Designing a minibinder against a DUF4296 protein

The target was a DUF4296 domain-containing protein from Bacteroidota: MNRTDKLMTKQTVIYNFRKCFKLNIILSFGLIFLMTSCFYSGKYFASYTVQNKQTDKNAKVISIDFLNQLADKNSLTKDSKFDGIDTLGFYGQPYHYFKFWFEQIDSNTIVKLDYYGVYGSRKNQPYRDLFSELNDFMKTNFIIIEQDIKEENNAKKKEK

The starting binder was a 63-residue miniprotein: MSFEERLEEFLDHLQDFLAFEELKQDIKNSSDGWGSSFDEDMLERMMERMMEDMEEFLEKVFQ

A model of the two together, with the target as the first chain:
């Protein structure tokens, strides 16, 4: 068997597997996993309406500087598809996504975070320290006018 | 790679896909205003990475 025949056989197997994956594999293995295993995911939302304690810098600028440092500390990768004037996106391995965005209303700055993550077989939220450090930063550096924080872990729902 | 290691890694990928599908349904069905805008781009990026990881795994197994 020459190299061309061997390569074509490999590509044919991969193609057939990909073709069947969306239609059949999720259904078949989904039934098995419903009965025997736990899989975990989570959501986190934070919104902070703040005023700057110091008048020489914009709250958005201070927050962006901190958020870039926070992302680096947590080994997050910047996602250029979400980059904009008012938006920063990051992701963490393997499947953790963070979107920060800002709104300015008169003297108030609104700093928002959405996080979605898939933990796989792990039960614990891997970024609880990140969320805690963000909250500490906001409370330390700004006058908090309003905040709204929501967290849900689907693992807790499935353990019941 | 042993058969048992290949099987375990394959099952890990399937668990991630199942967890992602449930997360997606939770976001669509939420009535409590979580990130009031449905962020379809974030979910699509998660799916793209999961598919890329599975493709890399399959190439490794069939090398």
């Amino acid at each position: 068997m020459n190299r061309t025949d061997k390569l074509m056989t490999k590509q044919t197997v991969i193609y057939n597997f990909r073709k069947c994956f969306k239609l059949n594999i999720i259904l078949s293995f989904g039934l098995i996993f419903l009965m025997t295993s736990c899989f975990y995911s989570g959501k986190y939302f934070a919104s902070y309406t703040v005023q700057n304690k110091q008048t020489d810098k914009n709250a958005k600028v201070i927050s962006i500087d901190f958020l870039n440092q926070l992302a680096d500390k947590n080994s997050l990768t910047k996602d250029s598809k979400f980059d904009g004037i008012d938006t920063l996106g990051f992701y963490g391995q393997p499947y953790h996504y963070f979107k920060f965005w800002f709104e300015q209303i008169d003297s108030n700055t609104i700093v928002k975070l959405d996080y979605y993550g898939v933990y796989g077989s792990r039960k614990n939220q891997p970024y609880r320290d990140l969320f805690s450090e963000l909250n500490d930063f906001m409370k330390t550096n700004f006058i908090i006018i309003e905040q709204d924080i929501k967290e849900e872990n689907n693992a807790k729902k499935k353990e019941k | 790679m042993s058969f048992e290691e290949r099987l375990e890694e394959f099952l890990d990928h399937l668990q991630d896909f199942l967890a992602f599908e449930e997360l997606k349904q939770d976001i669509k069905n939420s009535s409590d205003g979580w990130g009031s805008s449905f962020d379809e781009d974030m979910l699509e990026r998660m799916m793209e990475r999961m598919m890329e990881d599975m493709e890399e795994f399959l190439e490794k197994v069939f090398q």

Every structure and binding effect here was predicted by computation, and none was measured.

The first variant, F38D, outperformed the starting design in silico. Phe38, in the binder's second helix, had no consistent contact with the target, whereas Asp38 hydrogen-bonded through its backbone to target Lys99. Binder Asp26 lost its salt bridge to target Lys157. A backbone bond needs no particular side chain, so the benefit may have come from putting a negative charge near that lysine. This became the baseline.

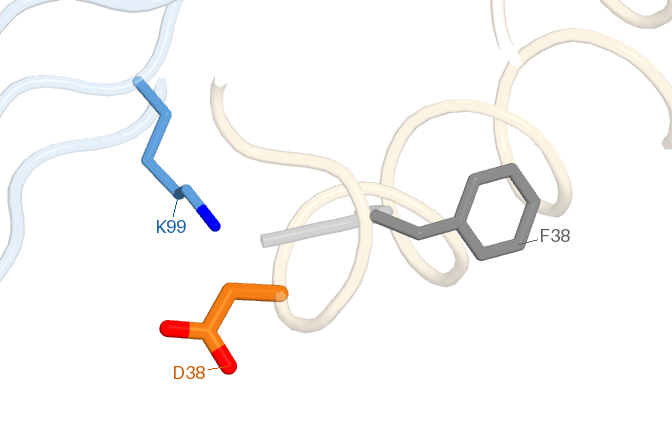
F38D near target Lys99, with the old binder laid onto the new pose, the old side chain gray, the new one orange and target residues blue. These views use one predicted model apiece and draw its polar contacts as dashes; the text follows the consensus of the predictions, so the two can differ.

With A19Y, E55Q and Q63L, the binder was predicted to bind far worse, and no reliable complex emerged. Ala19, in the first helix, had rested against target Phe39, while the other two positions had no lasting contacts. A tyrosine may have been too bulky there, although it was not tested alone.

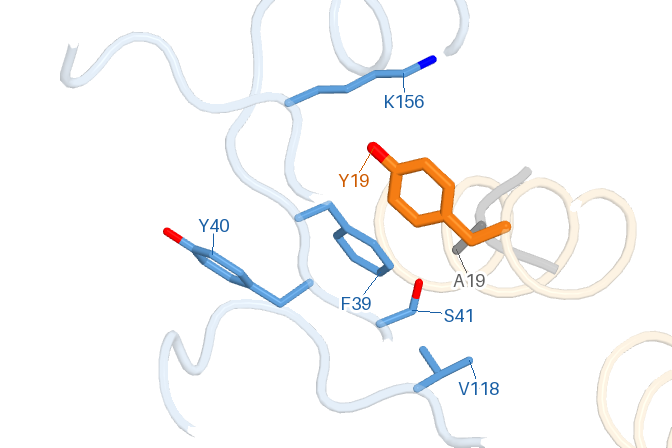
A19Y with target Phe39, Ser41 and Val118.

The combination L11E, A19G, D32T and R45Q underperformed in silico. The binder shifted, and its residue 11 moved from target Leu34 to Phe33. Gly19 only grazed target Phe39, and Thr32 made little contact. Gln45 still lay against target Tyr97 but lacked the arginine's salt bridge to Asp79. Any of these could have contributed, and the baseline stayed.

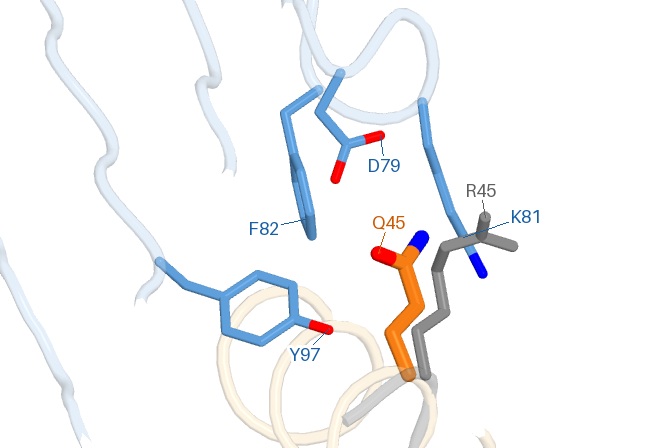
R45Q with target Asp79, Lys81 and Tyr97, the old binder laid onto the new pose.

Predicted binding improved with F10L, M46I, V61A and F62A. Only position 46, in the second helix, had steady target contacts: methionine had reached Tyr95, Tyr97, Tyr116 and Val118, while the shorter, branched isoleucine kept Tyr97 and Tyr116. Binder Asp38 took over the salt bridge to target Lys99 from Asp39, giving up its backbone bond. The contacts did not single out a cause, and all four changes entered the baseline.

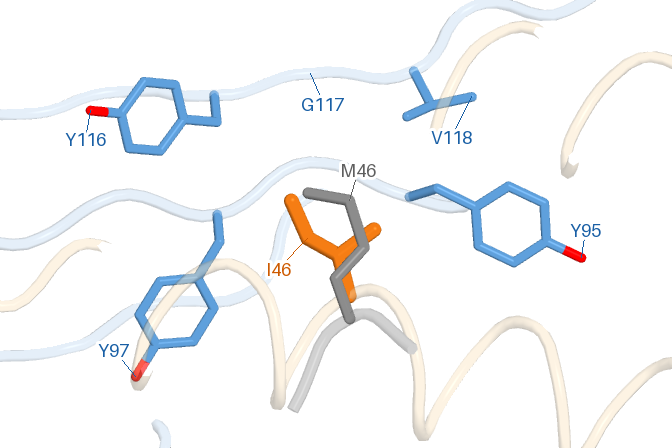
M46I with target Tyr95, Tyr97, Tyr116 and Val118.

D12E, D16A and I27V together left predicted binding about the same. Glu12 just brushed target Phe39. Ala16 lost the aspartate's hydrogen bond to the backbone of target Gly120 but touched Phe39 as well as Tyr95, and Val27 met target Tyr116 as isoleucine had. That bond was perhaps dispensable, or its loss was offset. The baseline was kept.

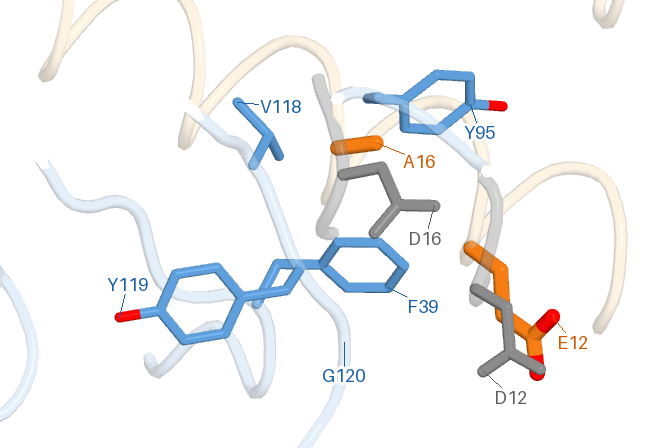
D16A and D12E with target Phe39, Tyr95 and Gly120.

The single change E22M was predicted to bind worse. In the binder's first helix, Glu22 had leaned on target Phe39 and formed a salt bridge with Lys158. Methionine did neither and lay against target Lys156 instead, suggesting that a neutral chain was a poor trade for an acid among these lysines.

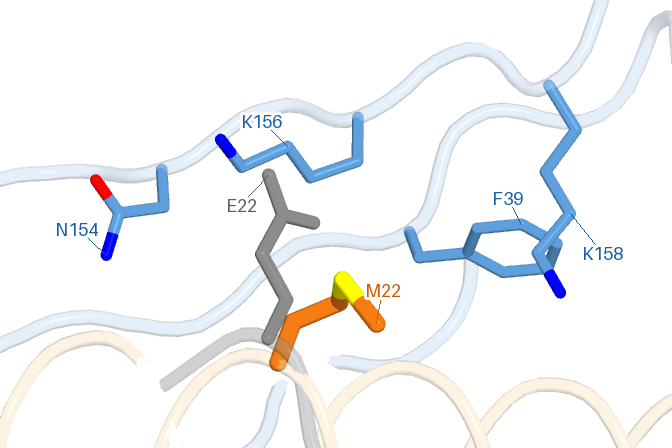
E22M with target Phe39, Lys156 and Lys158.

E22T, at the same position, underperformed the baseline in silico. Threonine likewise touched target Lys156 and gave up Phe39 and Lys158. Since a long hydrophobic residue and a short polar one both fell short, the missing charge was a plausible common cause. Glu22 stayed.

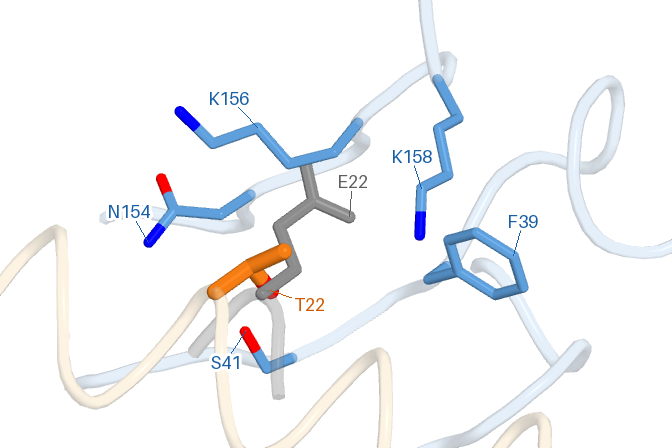
E22T with target Phe39, Lys156 and Lys158.

A variant carrying H13Y, Q15R, D32E and M42F was predicted to bind worse. Tyr13 and Glu32 had little or no contact, and Arg15 exchanged the glutamine's hydrogen bond to target Ser37 for contacts with Phe33 and Ser121. Met42, in the second helix, had nestled against the target's strands. Phenylalanine gained target Phe82 but lost Phe98 and Tyr115, and binder Ile46 came off target Tyr116. A rigid ring may have fitted less well than a flexible chain, though the other changes could share the blame.

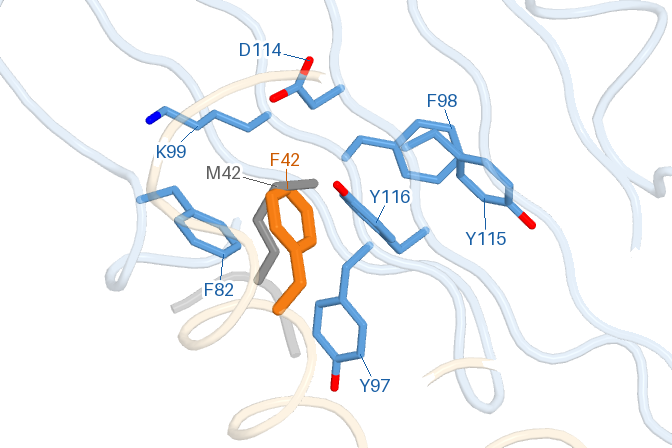
M42F with target Phe82, Tyr97, Phe98, Tyr115 and Tyr116.

L11S, R49M and M50Q underperformed by a wide margin in silico, leaving no dependable binding arrangement. Binder Leu11 had covered target Gly30, Phe33 and Leu34, and Met50 had touched target Tyr95. Arg49 had lain against target Tyr91 and Tyr95 while hydrogen-bonding to Gln93 and the Pro94 backbone. Methionine could not supply those bonds, and the other two changes put polar groups into hydrophobic contacts, so several causes were possible.

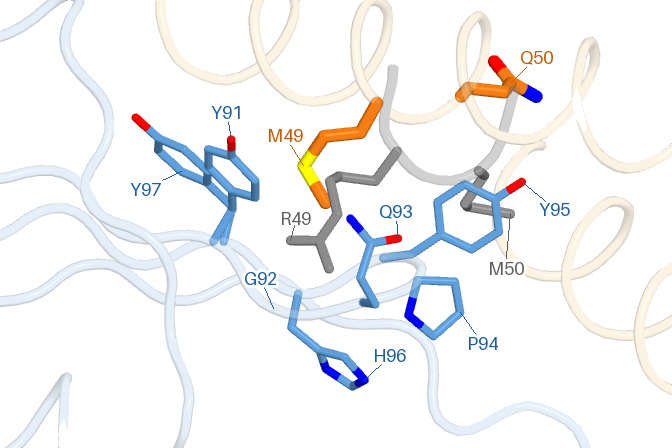
R49M and M50Q with target Tyr91, Gln93, Pro94 and Tyr95.

Predicted binding was far worse for L11E, D16R and L23I, all in the first helix. The complex was too uncertain to read new contacts from. The changes placed a charge at the hydrophobic Leu11 contact, reversed the charge beside target Tyr95 and Gly120, and reshaped the side chain touching target Tyr116. Their effects could not be separated.

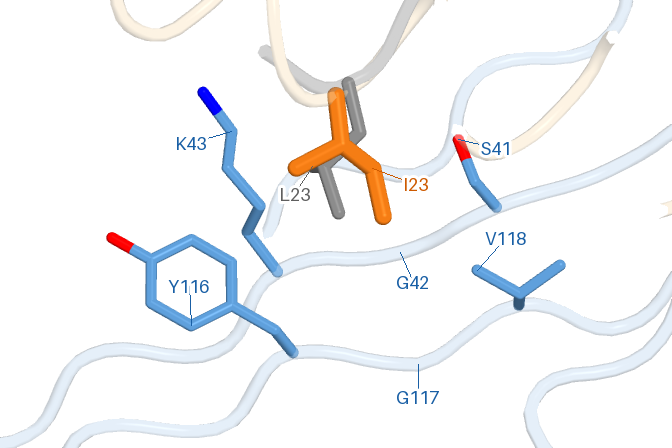
L23I with target Ser41, Lys43 and Tyr116.

The variant with F20R, D38S and R49A was predicted to bind far worse, without a credible placement on the target. Binder Phe20 had touched target Val118, and Asp38 had paired with target Lys99. The changes put a charge at the former contact, removed the charge from the latter, and cut away the arginine that had bonded to the target's Gln93 loop. Each was a plausible cost.

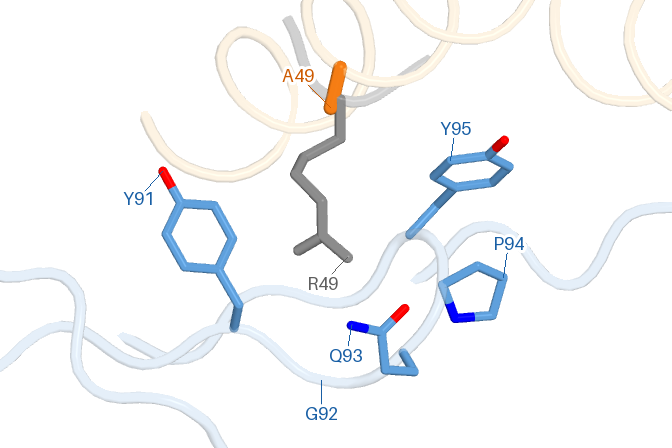
R49A with target Tyr91, Gln93 and Tyr95, the variant laid onto the earlier design's pose.

Combining A19L, L23M, R49K and M50Y gave a binder that greatly underperformed in silico and had no well-defined complex. Positions 19 and 50 grew bulkier beside target Phe39 and Tyr95, and position 23 changed shape beside Tyr116. Lysine kept the charge at 49 but lacked arginine's flat, hydrogen-bonding guanidinium group. That may have mattered, but Arg49 was never replaced alone.

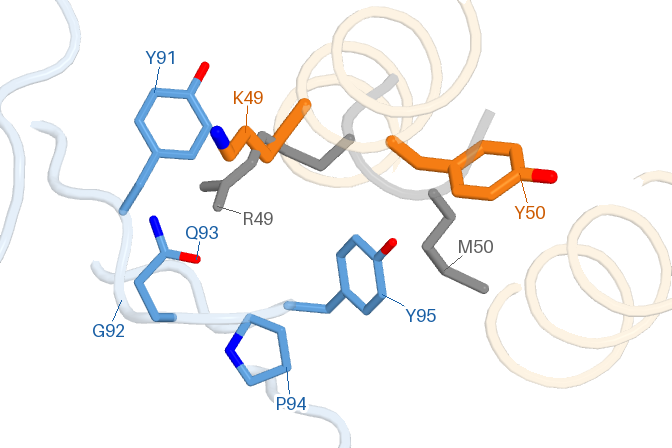
R49K and M50Y with target Tyr91, Gln93 and Tyr95.

F20L, S37D, D38E and I46N were together predicted to bind far worse, and the binder's position became uncertain. Leucine shrank the side chain facing target Val118, Asp37 added charge at a position without steady contact, and Glu38 lengthened the partner of target Lys99. Asn46 put a polar amide where isoleucine had met target Tyr97 and Tyr116, a likely but unproven cost.

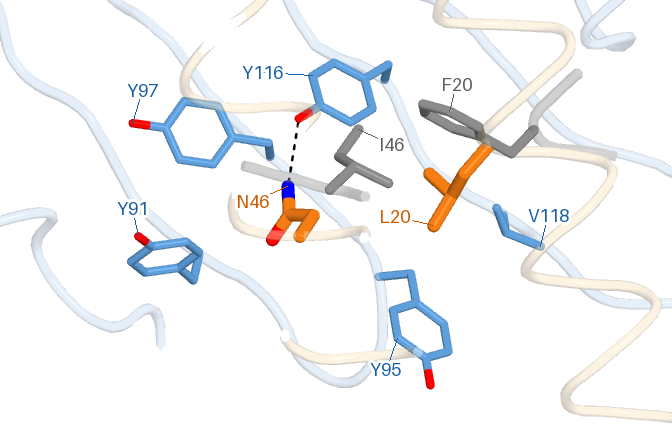
I46N and F20L with target Tyr97, Tyr116 and Val118.

On its own, L18W underperformed in silico. Leu18, in the binder's first helix, had touched both Leu34 and Phe39 of the target. Tryptophan kept only Phe39, while binder Leu11 and Glu22 lost their contacts with target Phe33 and Phe39, respectively. The large ring seemed to disturb its neighbors.

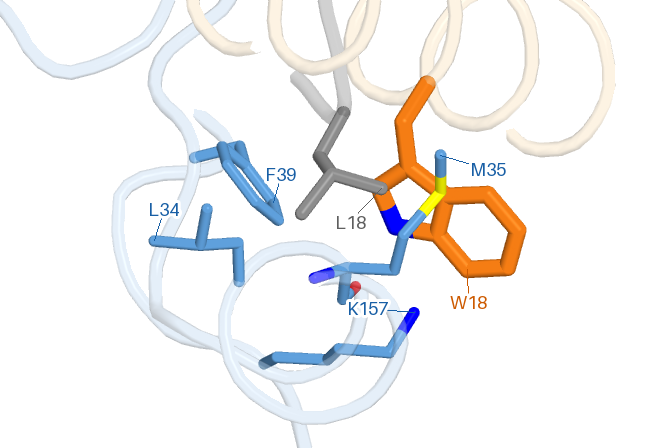
L18W with target Leu34 and Phe39.

L18F was predicted to bind worse than the baseline. Phenylalanine also kept target Phe39 and lost Leu34, and binder Glu22 parted from both Phe39 and Lys158 of the target. The two results suggested that leucine's shape suited this spot better than an aromatic ring, and it was retained.

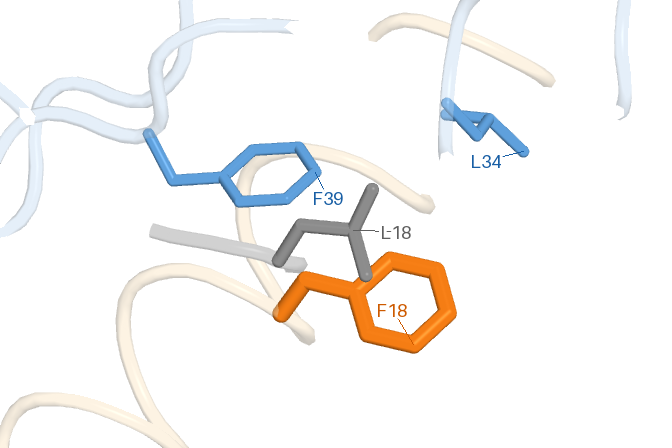
L18F with target Leu34 and Phe39.

L7W made no appreciable difference in silico. Near the start of the first helix, Leu7 had scarcely reached target Ile26, whereas tryptophan spread over Ile26, Leu27 and Gly30. Binder Leu11 and Glu22 meanwhile lost contacts with target Phe33 and Phe39, perhaps cancelling the gain. The change was not kept.

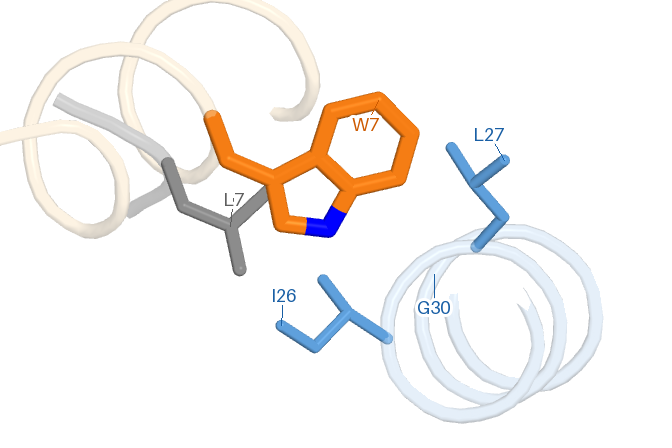
L7W with target Ile26, Leu27 and Gly30.

Tested alone, L11E was predicted to bind worse. Glutamate kept target Phe33 but lost the leucine's contacts with Gly30 and Leu34, and binder Arg49 lost its bond to the target's Pro94 backbone. A charge probably suited this hydrophobic patch poorly, consistent with the earlier variants that made position 11 polar.

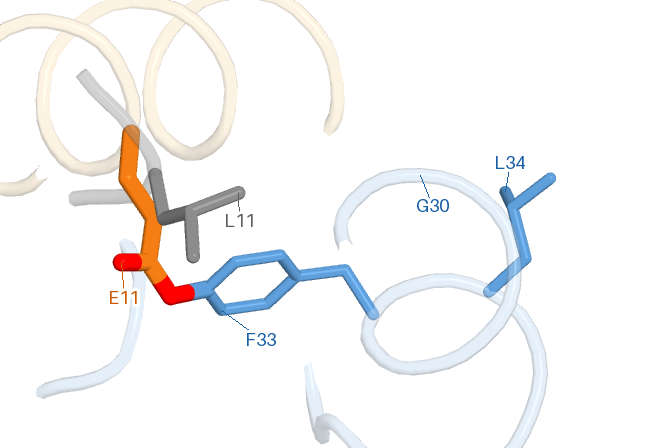
L11E with target Gly30, Phe33 and Leu34.

The variant with F20L, D32G and W34F outperformed the baseline in silico. In the loop between the binder's helices, Trp34 had touched target Phe45 and Lys150. The smaller Phe34 kept both, added Ala46, Ser47, Trp101 and Asp148, and hydrogen-bonded through its backbone to Asp114. Gly32 made little contact but may have given the loop freedom to settle. Leu20 drew away from target Val118, which binder Asp16 and Ala19 now touched, and Glu22 lost its salt bridge to target Lys158. The loop's closer fit was a plausible explanation, though no change was isolated. All three joined the baseline.

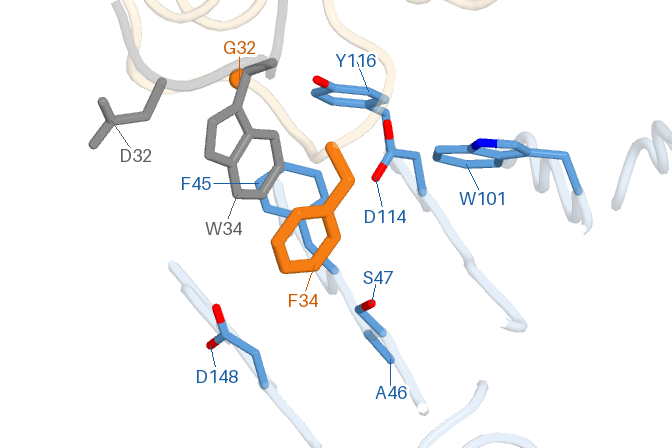
W34F and D32G with target Phe45, Ser47, Trp101 and Asp114, the old binder laid onto the new pose.

D16E, A19P, F34M and R45K produced a variant predicted to bind far worse, with no trustworthy complex. Positions 16 and 19 had both touched target Val118, and proline tends to disrupt a helix. Methionine removed the ring seated against target Phe45 and Trp101, while lysine replaced the arginine paired with target Asp79. The cause could not be pinned down, and the baseline stood.

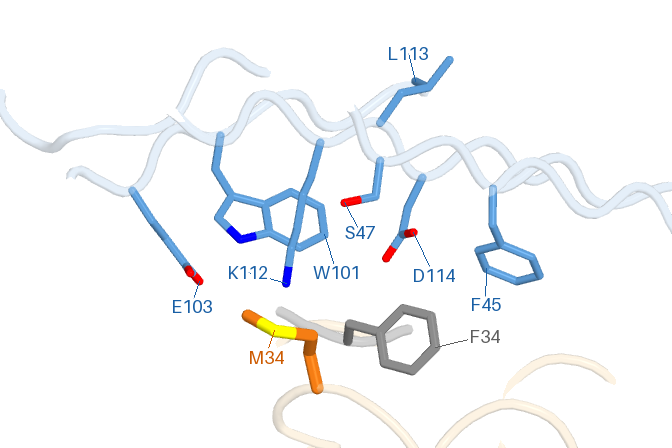
F34M with target Phe45, Ser47, Trp101 and Asp114.

The best design carried F10L, F20L, D32G, W34F, F38D, M46I, V61A and F62A, and was predicted to bind far better than the start, with a confidently modelled interface.

Its sequence was: MSFEERLEELLDHLQDFLALEELKQDIKNSSGGFGSSDDEDMLERIMERMMEDMEEFLEKAAQ

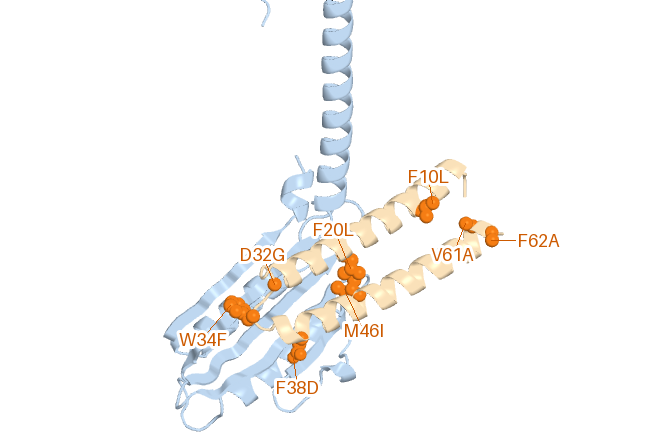
The final complex, with the target pale blue, the binder pale orange and side chains that differ from the start as orange spheres.

The predictions favored a binder that covered the target's tyrosine-rich surface with nonpolar side chains. Binder Leu23, Ile27, Met42, Leu43 and Ile46 gathered around target Tyr116, with Met42 and Ile46 also reaching Tyr97 and Met50 meeting Tyr95 and Val118. They favored a small residue at 19 and a glycine-rich loop that set Phe34 against target Phe45 and Trp101 while its backbone bonded to Lys43, Lys99, Asp114 and Tyr116. Around this core, binder Asp26 and Asp39 paired with target Lys43 and Lys99, Arg45 paired with Asp79, and Arg49 and Asp53 hydrogen-bonded to Gln93 and Tyr95. Many of these preferences rested on modelled contacts or grouped changes rather than single tests.

The clearest things to avoid, from single changes, were glutamate at 11, aromatic rings at 18 and neutral replacements for Glu22, although none of those positions held a steady contact in the final model. Grouped changes also argued, less firmly, against bulk or proline at 19, polar residues at 46 and 50, and replacing Arg45 or Arg49.